# Side-chain substitutions in an antibody Fv directed at PLK4

The site posed a problem of mixed chemistry: a helix carrying arginines and lysines among aromatic and aliphatic side chains, bordered by strands and an N-terminal segment. A binder had to accommodate charged and nonpolar groups side by side. The target was the cryptic POLO box 1 (CPB1) domain of the human serine/threonine-protein kinase PLK4.

Target sequence: TLRSITSPLVAHRLKPIRQKTKKAVVSILDSEEVCVELVKEYASQEYVKEVLQISSDGNTITIYYPNGGRGFPLADRPPSPTDNISRYSFDNLPEKYWRKYQYASRFVQLVRSK

Starting Fv: VH: QVQLVQSGAEVKKPGASVKVSCKASGYTFTDYYMHWVRQAPGQGLEWMGYINPYDGGASYHQNFKDRVTMTRDTSISTAYMELSRLRSDDTAVYYCARDYWYPFEGEYLDIWGQGTTVTVSS VL: DIVMSQSPSSLSASVGDRVTITCKSSQSIYDELYDKYLLAWYQQKPGKSPKLLIYWASTRESGVPDRFSGSGSGTDFTLTISSLQPEDFATYYCQQYYYGYTFGQGTKLEIK

This is the structural model for those sequences.
């Protein structure tokens, strides 16, 4: 199977960075945590609908849906966590989040190589 | 220019092992995953697995998990695929292929090695 | 594994023909992050390694002639060659890279 992410990402000692795509923001925070924010557009405004936050050692993944699921306006940093969070270990991350984790892992590796 | 150059053809007996090399040039070897794909005579392409050259982590298709080992030597920008306990149906051309990835541009197998023919016969 | 089913297995065509090859995935290969279907098409000539033609279902790789186009939605994808050239006679493979990496069985395109 594709439990092909063979080790957790490591984001220690990387400079903070925030990069926007059409559908997401990927960032490394001052805390050395890595965030993937899923962005949706309503009436020409962009909202963060889902945040996947990965600990600096890659082993703890926190997922939340800002503003009770209504979304939070896109800003220069991820929205604060909400009441309804899900938390997983690397080894138990549900398959539906694996591609987002892999993206974060490859992003961190690219940032570290520079 | 980006290039993957593989080791030469091998002839093996059943039960032996083969180790195929793939030397990368023209790009930063550790920035991109390396895949291995094989093709038996007259057949289609079969994905075997990949390695992240940065940390050496590898993932294998279940059909090969017990017999394949993927490694690399970053000092010479070379990836390796070793297949053990060879059988006649392992006769194939073995390819390495770079997993191109760049933020927001995608991921796909953009550069392939020339292939290494491995023949397993008694 | 996500199974990729190509059709036809082979076809014969003449220079100048419009050719369509189809590929079906056994489940969704849509990635929300990229907002794309993670499907690639490869061309392979006898004795040569595969060459990437299309990624993200519809994006041509650099240097690929514009007579090659890809499309698709849901689980159904097509590769179209709008005006077949002599150098296009080859075997074509689709590949998903959403979850695992699996290839279709190939479509051999032969000169009529």

All structures and binding effects described here were inferred by computation, not observed in experiments. Binder residues carry the prefix H: (heavy chain) or L: (light chain), and target residues have no prefix. Numbering is sequential along each chain and follows no antibody scheme. Each variant was made from, and compared with, the working design, meaning the best design up to that point.

(1) Once H:F104L, L:Y97W and L:Y99E were made, the predicted interaction stayed about the same, and the starting Fv remained the working design. H:L104 kept the phenylalanine's contact with T21 but not Q19, and L:W97 preserved a backbone hydrogen bond to R99. L:Y99 had lain against L2 and W98 and hydrogen-bonded to E95, whereas the glutamate touched T1 and brought its negative charge close to that of E95.

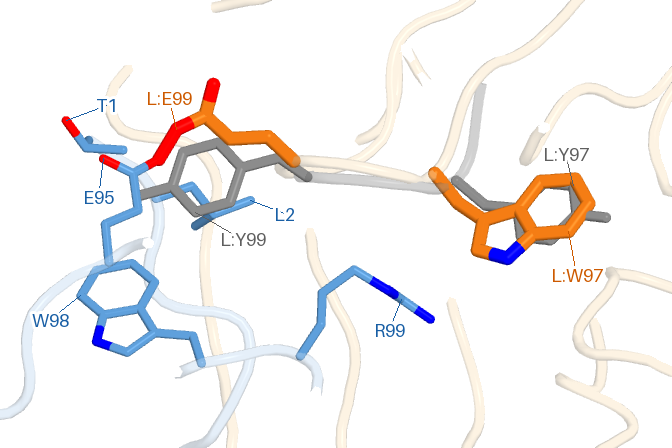
L:Y99E and L:Y97W near E95, W98 and R99, with old side chains in gray, new ones in orange and target residues in blue. These views use one predicted model apiece and draw its polar contacts as dashes; the text counts only contacts that most of the models share.

(2) When H:F104L was applied alone, modelled binding persisted essentially unchanged, and the mutation was not kept. The smaller CDR-H3 side chain again left Q19 while staying against T21, which suggested that an aromatic ring was dispensable here.

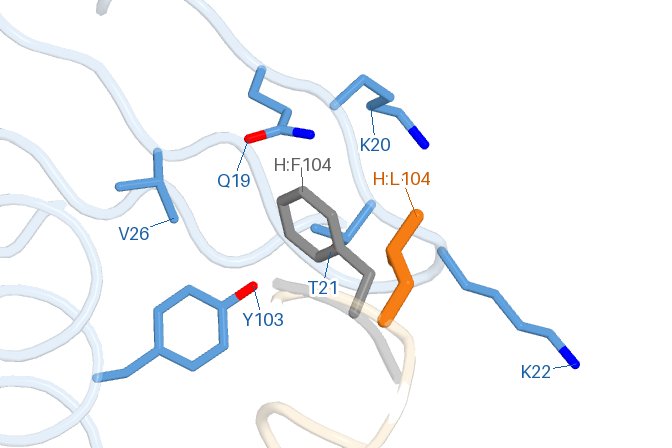
H:F104L with Q19, T21, V26 and Y103.

(3) With H:N52K, H:E107H and L:D31A, the Fv was predicted to bind far less avidly. The original residues had supplied a hydrogen bond from H:N52 to Q109, salt bridges from H:E107 to R99 and R106, and a salt bridge from L:D31 to R99. The variant could not be placed reliably, so its contacts were unknown. Removing acids and adding a lysine opposite a basic helix was a plausible cause, although no single mutation could be blamed.

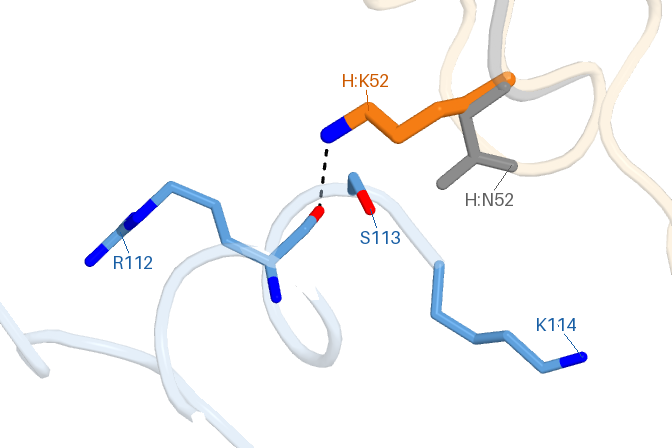
H:N52K near R112, S113 and K114, with the earlier binder superimposed on the new pose.

(4) L:Y99E by itself made computed binding weaker. This CDR-L3 position gave up its packing against L2 and W98 and its hydrogen bond to E95, and instead touched T1 with its carboxylate near E95. Lost aromatic contact and charge repulsion probably both contributed in this setting.

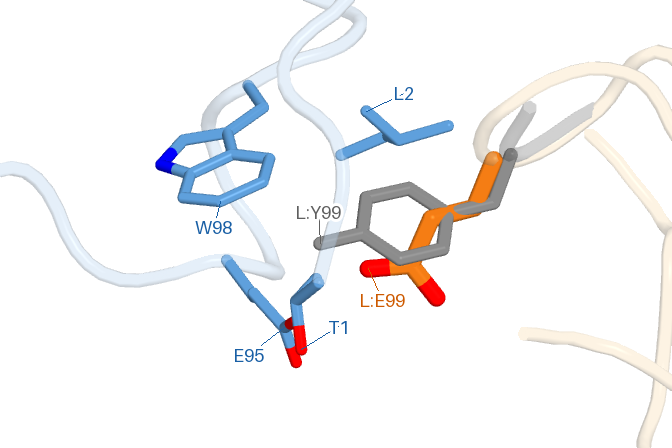
L:Y99E with T1, L2, E95 and W98.

(5) The net effect of H:S59D, L:D31E and L:Y99D was to reduce predicted binding. H:S59 had only grazed S4 and T6, while its replacement rested on L2, and L:E31 maintained the salt bridge to R99. L:D99 lost the tyrosine's contacts and sat near the like charge of E95. The resemblance to variant 4 made it the likeliest liability, though it was not tested alone.

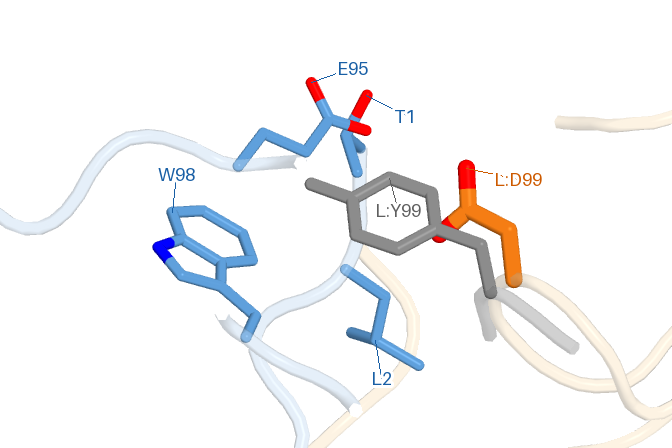
L:Y99D with T1, L2, E95 and W98.

(6) What L:L38F did to modelled binding was weaken it. Both leucine and phenylalanine lay against R99, so the larger CDR-L1 side chain found no new partner. Nearby, L:D31 stopped packing against R99 and L:E32 against the target's L38, suggesting that the ring disturbed the fit of its own loop.

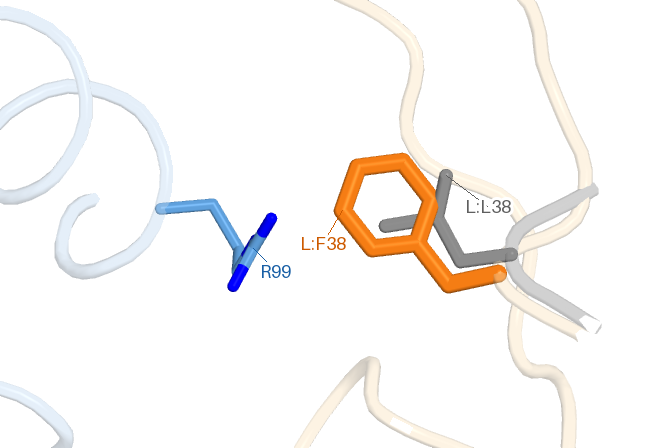
L:L38F beside R99.

(7) Once H:F104L, L:D31F and L:Y99E were made together, the predicted interaction was strengthened, and this variant became the working design. L:F31 exchanged the aspartate's salt bridge to R99 for packing that spanned R99, K100 and Y103. Arginine and lysine have long hydrocarbon stems, so a basic patch can also accommodate a ring. H:L104 lay against Y103 and F107 instead of Q19 and T21, while L:E99 retained contact with W98 and hydrogen-bonded to S4. L:D31F was the only previously untried mutation, but its companions also found new contacts, so the gain belonged to the combination.

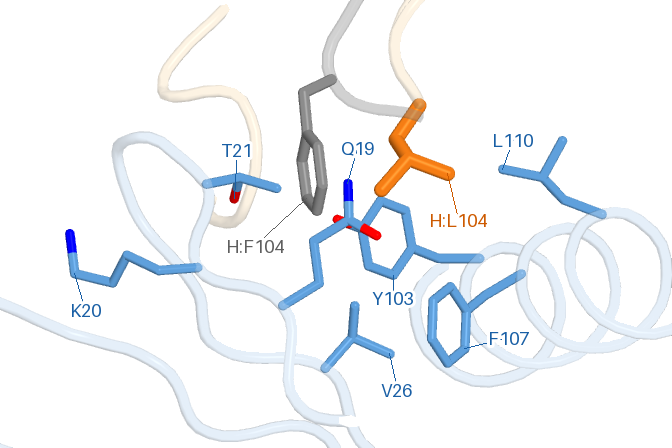
H:F104L with Q19, T21, Y103, F107 and L110.

(8) When L:Y98N was applied, the computed association weakened. Asparagine kept the backbone hydrogen bond to R99 but lacked the tyrosine's packing against that residue, and H:L104 lost contact with F107. Reduced nonpolar contact may have explained the decline in this background.

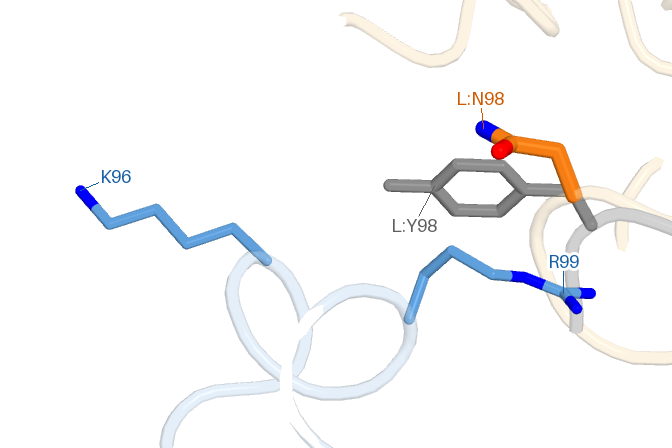
L:Y98N near K96 and R99.

(9) With H:D99E, H:P103F and L:Y97W, the Fv was expected to bind slightly more avidly, and all three mutations were carried forward. The longer acid H:E99 preserved the salt bridge to R106. H:F103 reached L110, where the proline had no longer made a stable contact, and L:W97 restored a backbone hydrogen bond to R99, which the tyrosine had been only skimming. The small benefit could not be assigned to any one change.

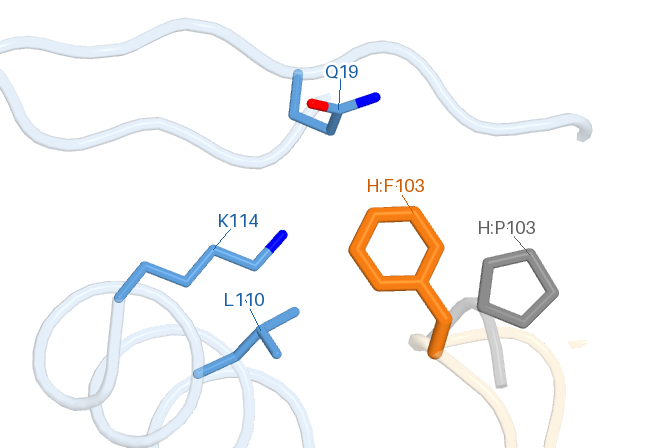
H:P103F with Q19, L110 and K114.

(10) H:Y50Q, H:W101Q and L:F31D made predicted binding much weaker. The Fv shifted on the target, and neither glutamine made more than marginal contact. H:Y50 had hydrogen-bonded to Q102 and the S4 backbone, and H:W101 had covered R106 and L110. L:D31 recovered its salt bridge to R99 but not the ring's packing on K100 and Y103. Smaller polar groups appeared to be poor substitutes for this set of aromatic residues.

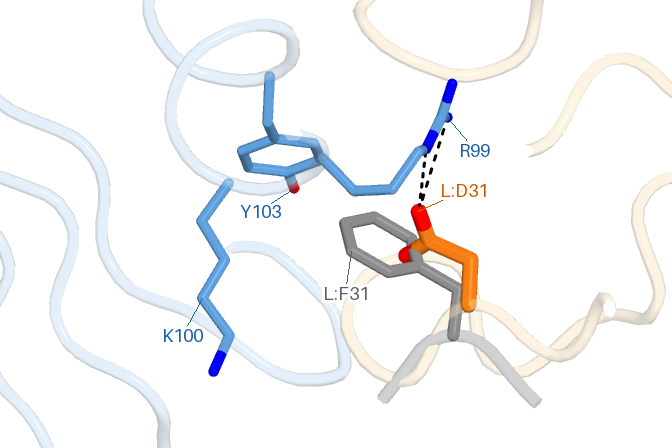
L:F31D with R99, K100 and Y103.

(11) The reversion H:F103P essentially left modelled binding as it was, and the working design retained phenylalanine. Proline gave up the contact with L110, while H:W101 gained F107 and H:L104 gained Q19, perhaps in compensation. The ring of H:F103 was therefore unlikely to have been the sole source of the gain in variant 9.

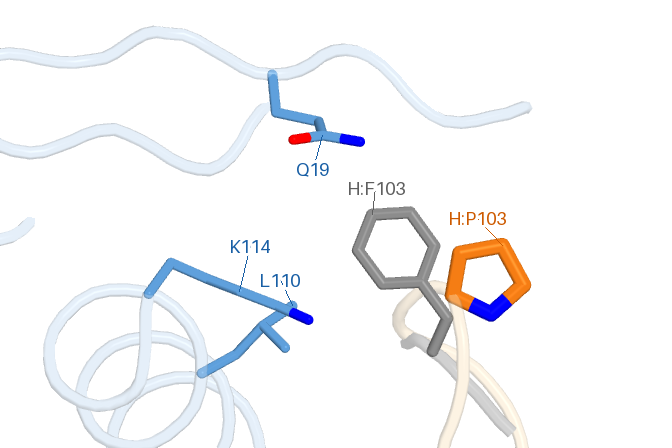
H:F103P with Q19, L110 and K114.

(12) What L:F31Y did to computed binding was weaken it greatly. Tyrosine stayed against R99 and formed a hydrogen bond to the K100 backbone, but lost the phenylalanine's packing on K100 and Y103. In CDR-H3, H:W101 also parted from R106 and H:L104 from F107. Accommodating the hydroxyl may have displaced the ring at a cost that the new bond did not repay.

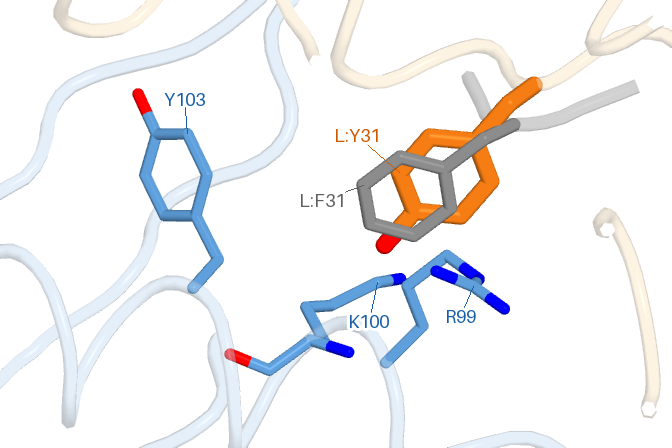
L:F31Y with R99, K100 and Y103.

(13) Once H:E99L, H:F103K and L:W97Y were made, the predicted interaction was undermined. H:L99 touched R106 but could not replace the salt bridge, H:K103 found no lasting partner in place of L110, and L:Y97 lost the backbone hydrogen bond to R99. Because variant 11 had tolerated losing both of the latter contacts, the missing acid or the added positive charge seemed the more likely cause.

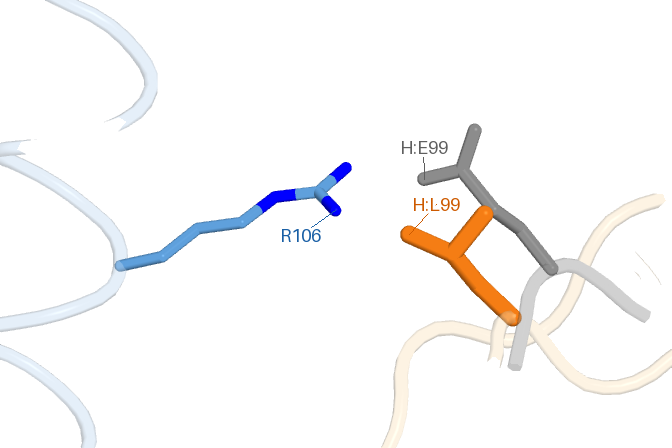
H:E99L beside R106.

(14) When H:W101E was applied, modelled binding weakened sharply. The tryptophan had lain across R106 and L110, whereas glutamate only brushed L110 and K114, and the Fv moved to a different pose. This single mutation suggested that the indole anchored CDR-H3 on the helix, and that a charge complementary to the site could not stand in for its broad surface.

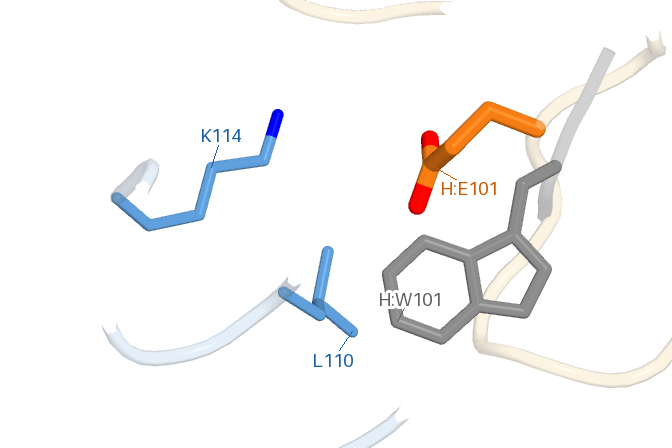
H:W101E near L110 and K114, with the earlier binder superimposed on the new pose.

(15) With H:L104W, L:L33I and L:Y98Q, the Fv was predicted to bind less avidly. H:W104 added Q19 and V26 to the leucine's contacts with T21, Y103 and F107, and L:I33 added A24 to those with V36, L38, K100 and Y103. However, L:Q98 lost the backbone hydrogen bond to R99, and L:F31 came away from Y103. Crowding around Y103 was one possible reason why broader contact did not help, but the mutations were not separated.

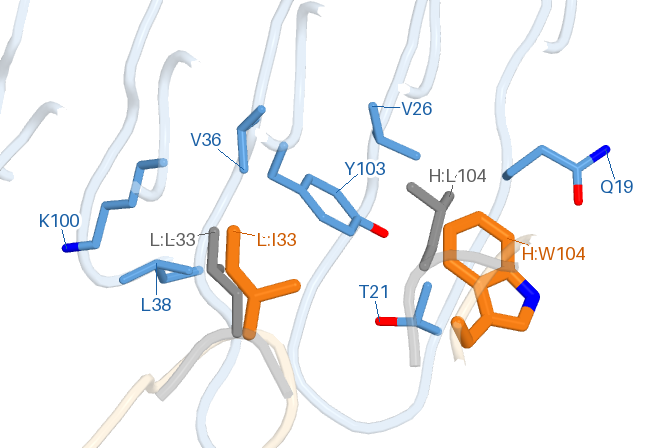
L:L33I and H:L104W with the target's Q19, V26, V36, L38, Y103 and F107.

(16) L:Y98N, now applied to the working design from variant 9, made computed binding slightly stronger and was retained. The asparagine scarcely reached R99 and lacked the tyrosine's backbone hydrogen bond, so its own contacts did not explain the result. Elsewhere, H:W101 gained Q109, and H:L104 gained R106 and L110 while leaving T21. The same mutation had been unfavorable in variant 8, so its effect appeared to depend on the background, which now included the adjacent L:W97.

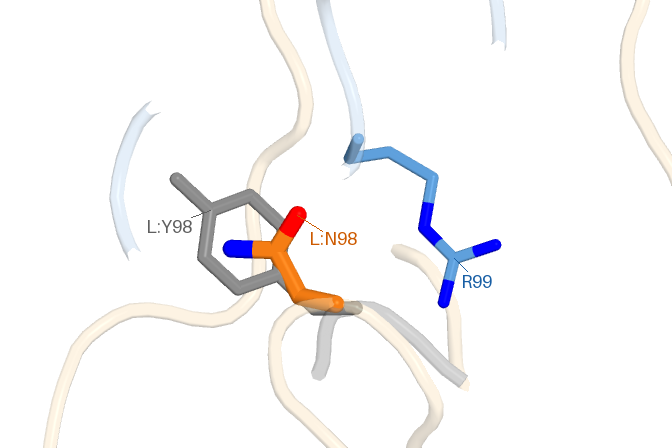
L:Y98N beside R99.

(17) The effect of H:S59E was a slight boost in predicted binding, and the mutation was kept. The CDR-H2 serine had hydrogen-bonded to the R3 backbone, while glutamate packed along R3 and I5 and formed a salt bridge with R3. Its length and charge plausibly suited this N-terminal strand. Aspartate had formed no such bridge in variant 5, although that was a different background with other mutations present.

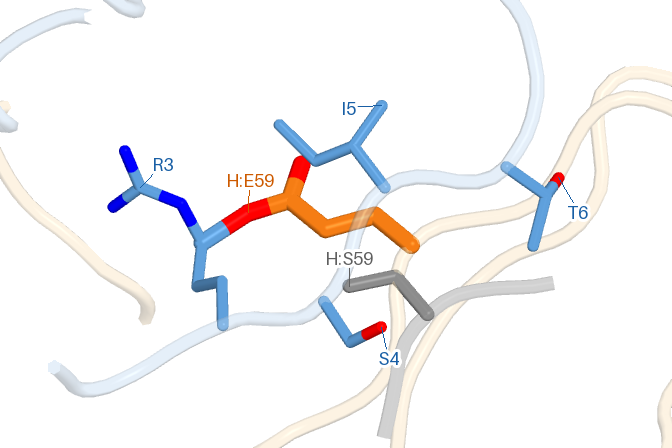
H:S59E with R3, S4, I5 and T6.

Variant 17 was the best design overall, with a confidently modelled interface and predicted binding far better than that of the starting Fv. It carried H:S59E, H:D99E, H:P103F, H:F104L, L:D31F, L:Y97W, L:Y98N and L:Y99E.

Final Fv: VH: QVQLVQSGAEVKKPGASVKVSCKASGYTFTDYYMHWVRQAPGQGLEWMGYINPYDGGAEYHQNFKDRVTMTRDTSISTAYMELSRLRSDDTAVYYCAREYWYFLEGEYLDIWGQGTTVTVSS VL: DIVMSQSPSSLSASVGDRVTITCKSSQSIYFELYDKYLLAWYQQKPGKSPKLLIYWASTRESGVPDRFSGSGSGTDFTLTISSLQPEDFATYYCQQWNEGYTFGQGTKLEIK

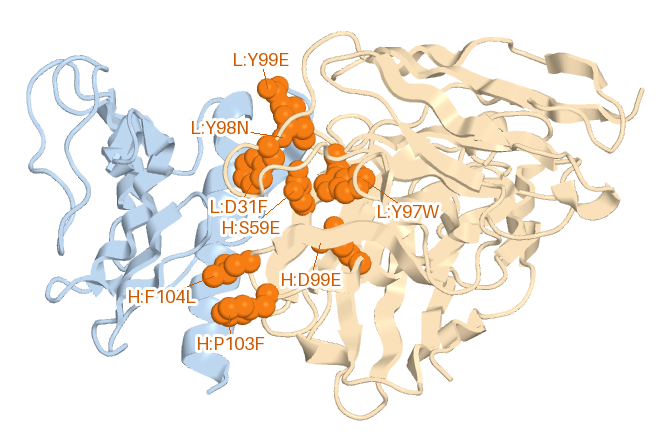
The final complex, with the target in pale blue, the binder in pale orange and side chains that differ from the start as orange spheres.

Taken together, the predictions favored nonpolar packing along the target helix, supported by acids with specific partners. The clearest preferences were for tryptophan at H:101, across R106 and L110, and phenylalanine at L:31, against R99, K100 and Y103. Leucines at H:104 and L:33 extended the packing around Y103. Acids at H:99 and H:107 paired with R106, and glutamate at H:59 added a small benefit at R3, while H:Y50 and H:N52 hydrogen-bonded to Q102 and Q109, respectively. H:103 accepted proline or phenylalanine, and the preference at L:98 depended on the background.

The predictions disfavored glutamate in place of H:W101, a hydroxyl on the L:F31 ring and phenylalanine at L:38, as well as combinations that stripped away aromatic residues or removed the acids facing R106 while adding lysine. An acid at L:99 was unfavorable alone and still lay near E95 in the final model, so it was better read as tolerated in combination than as a feature to copy.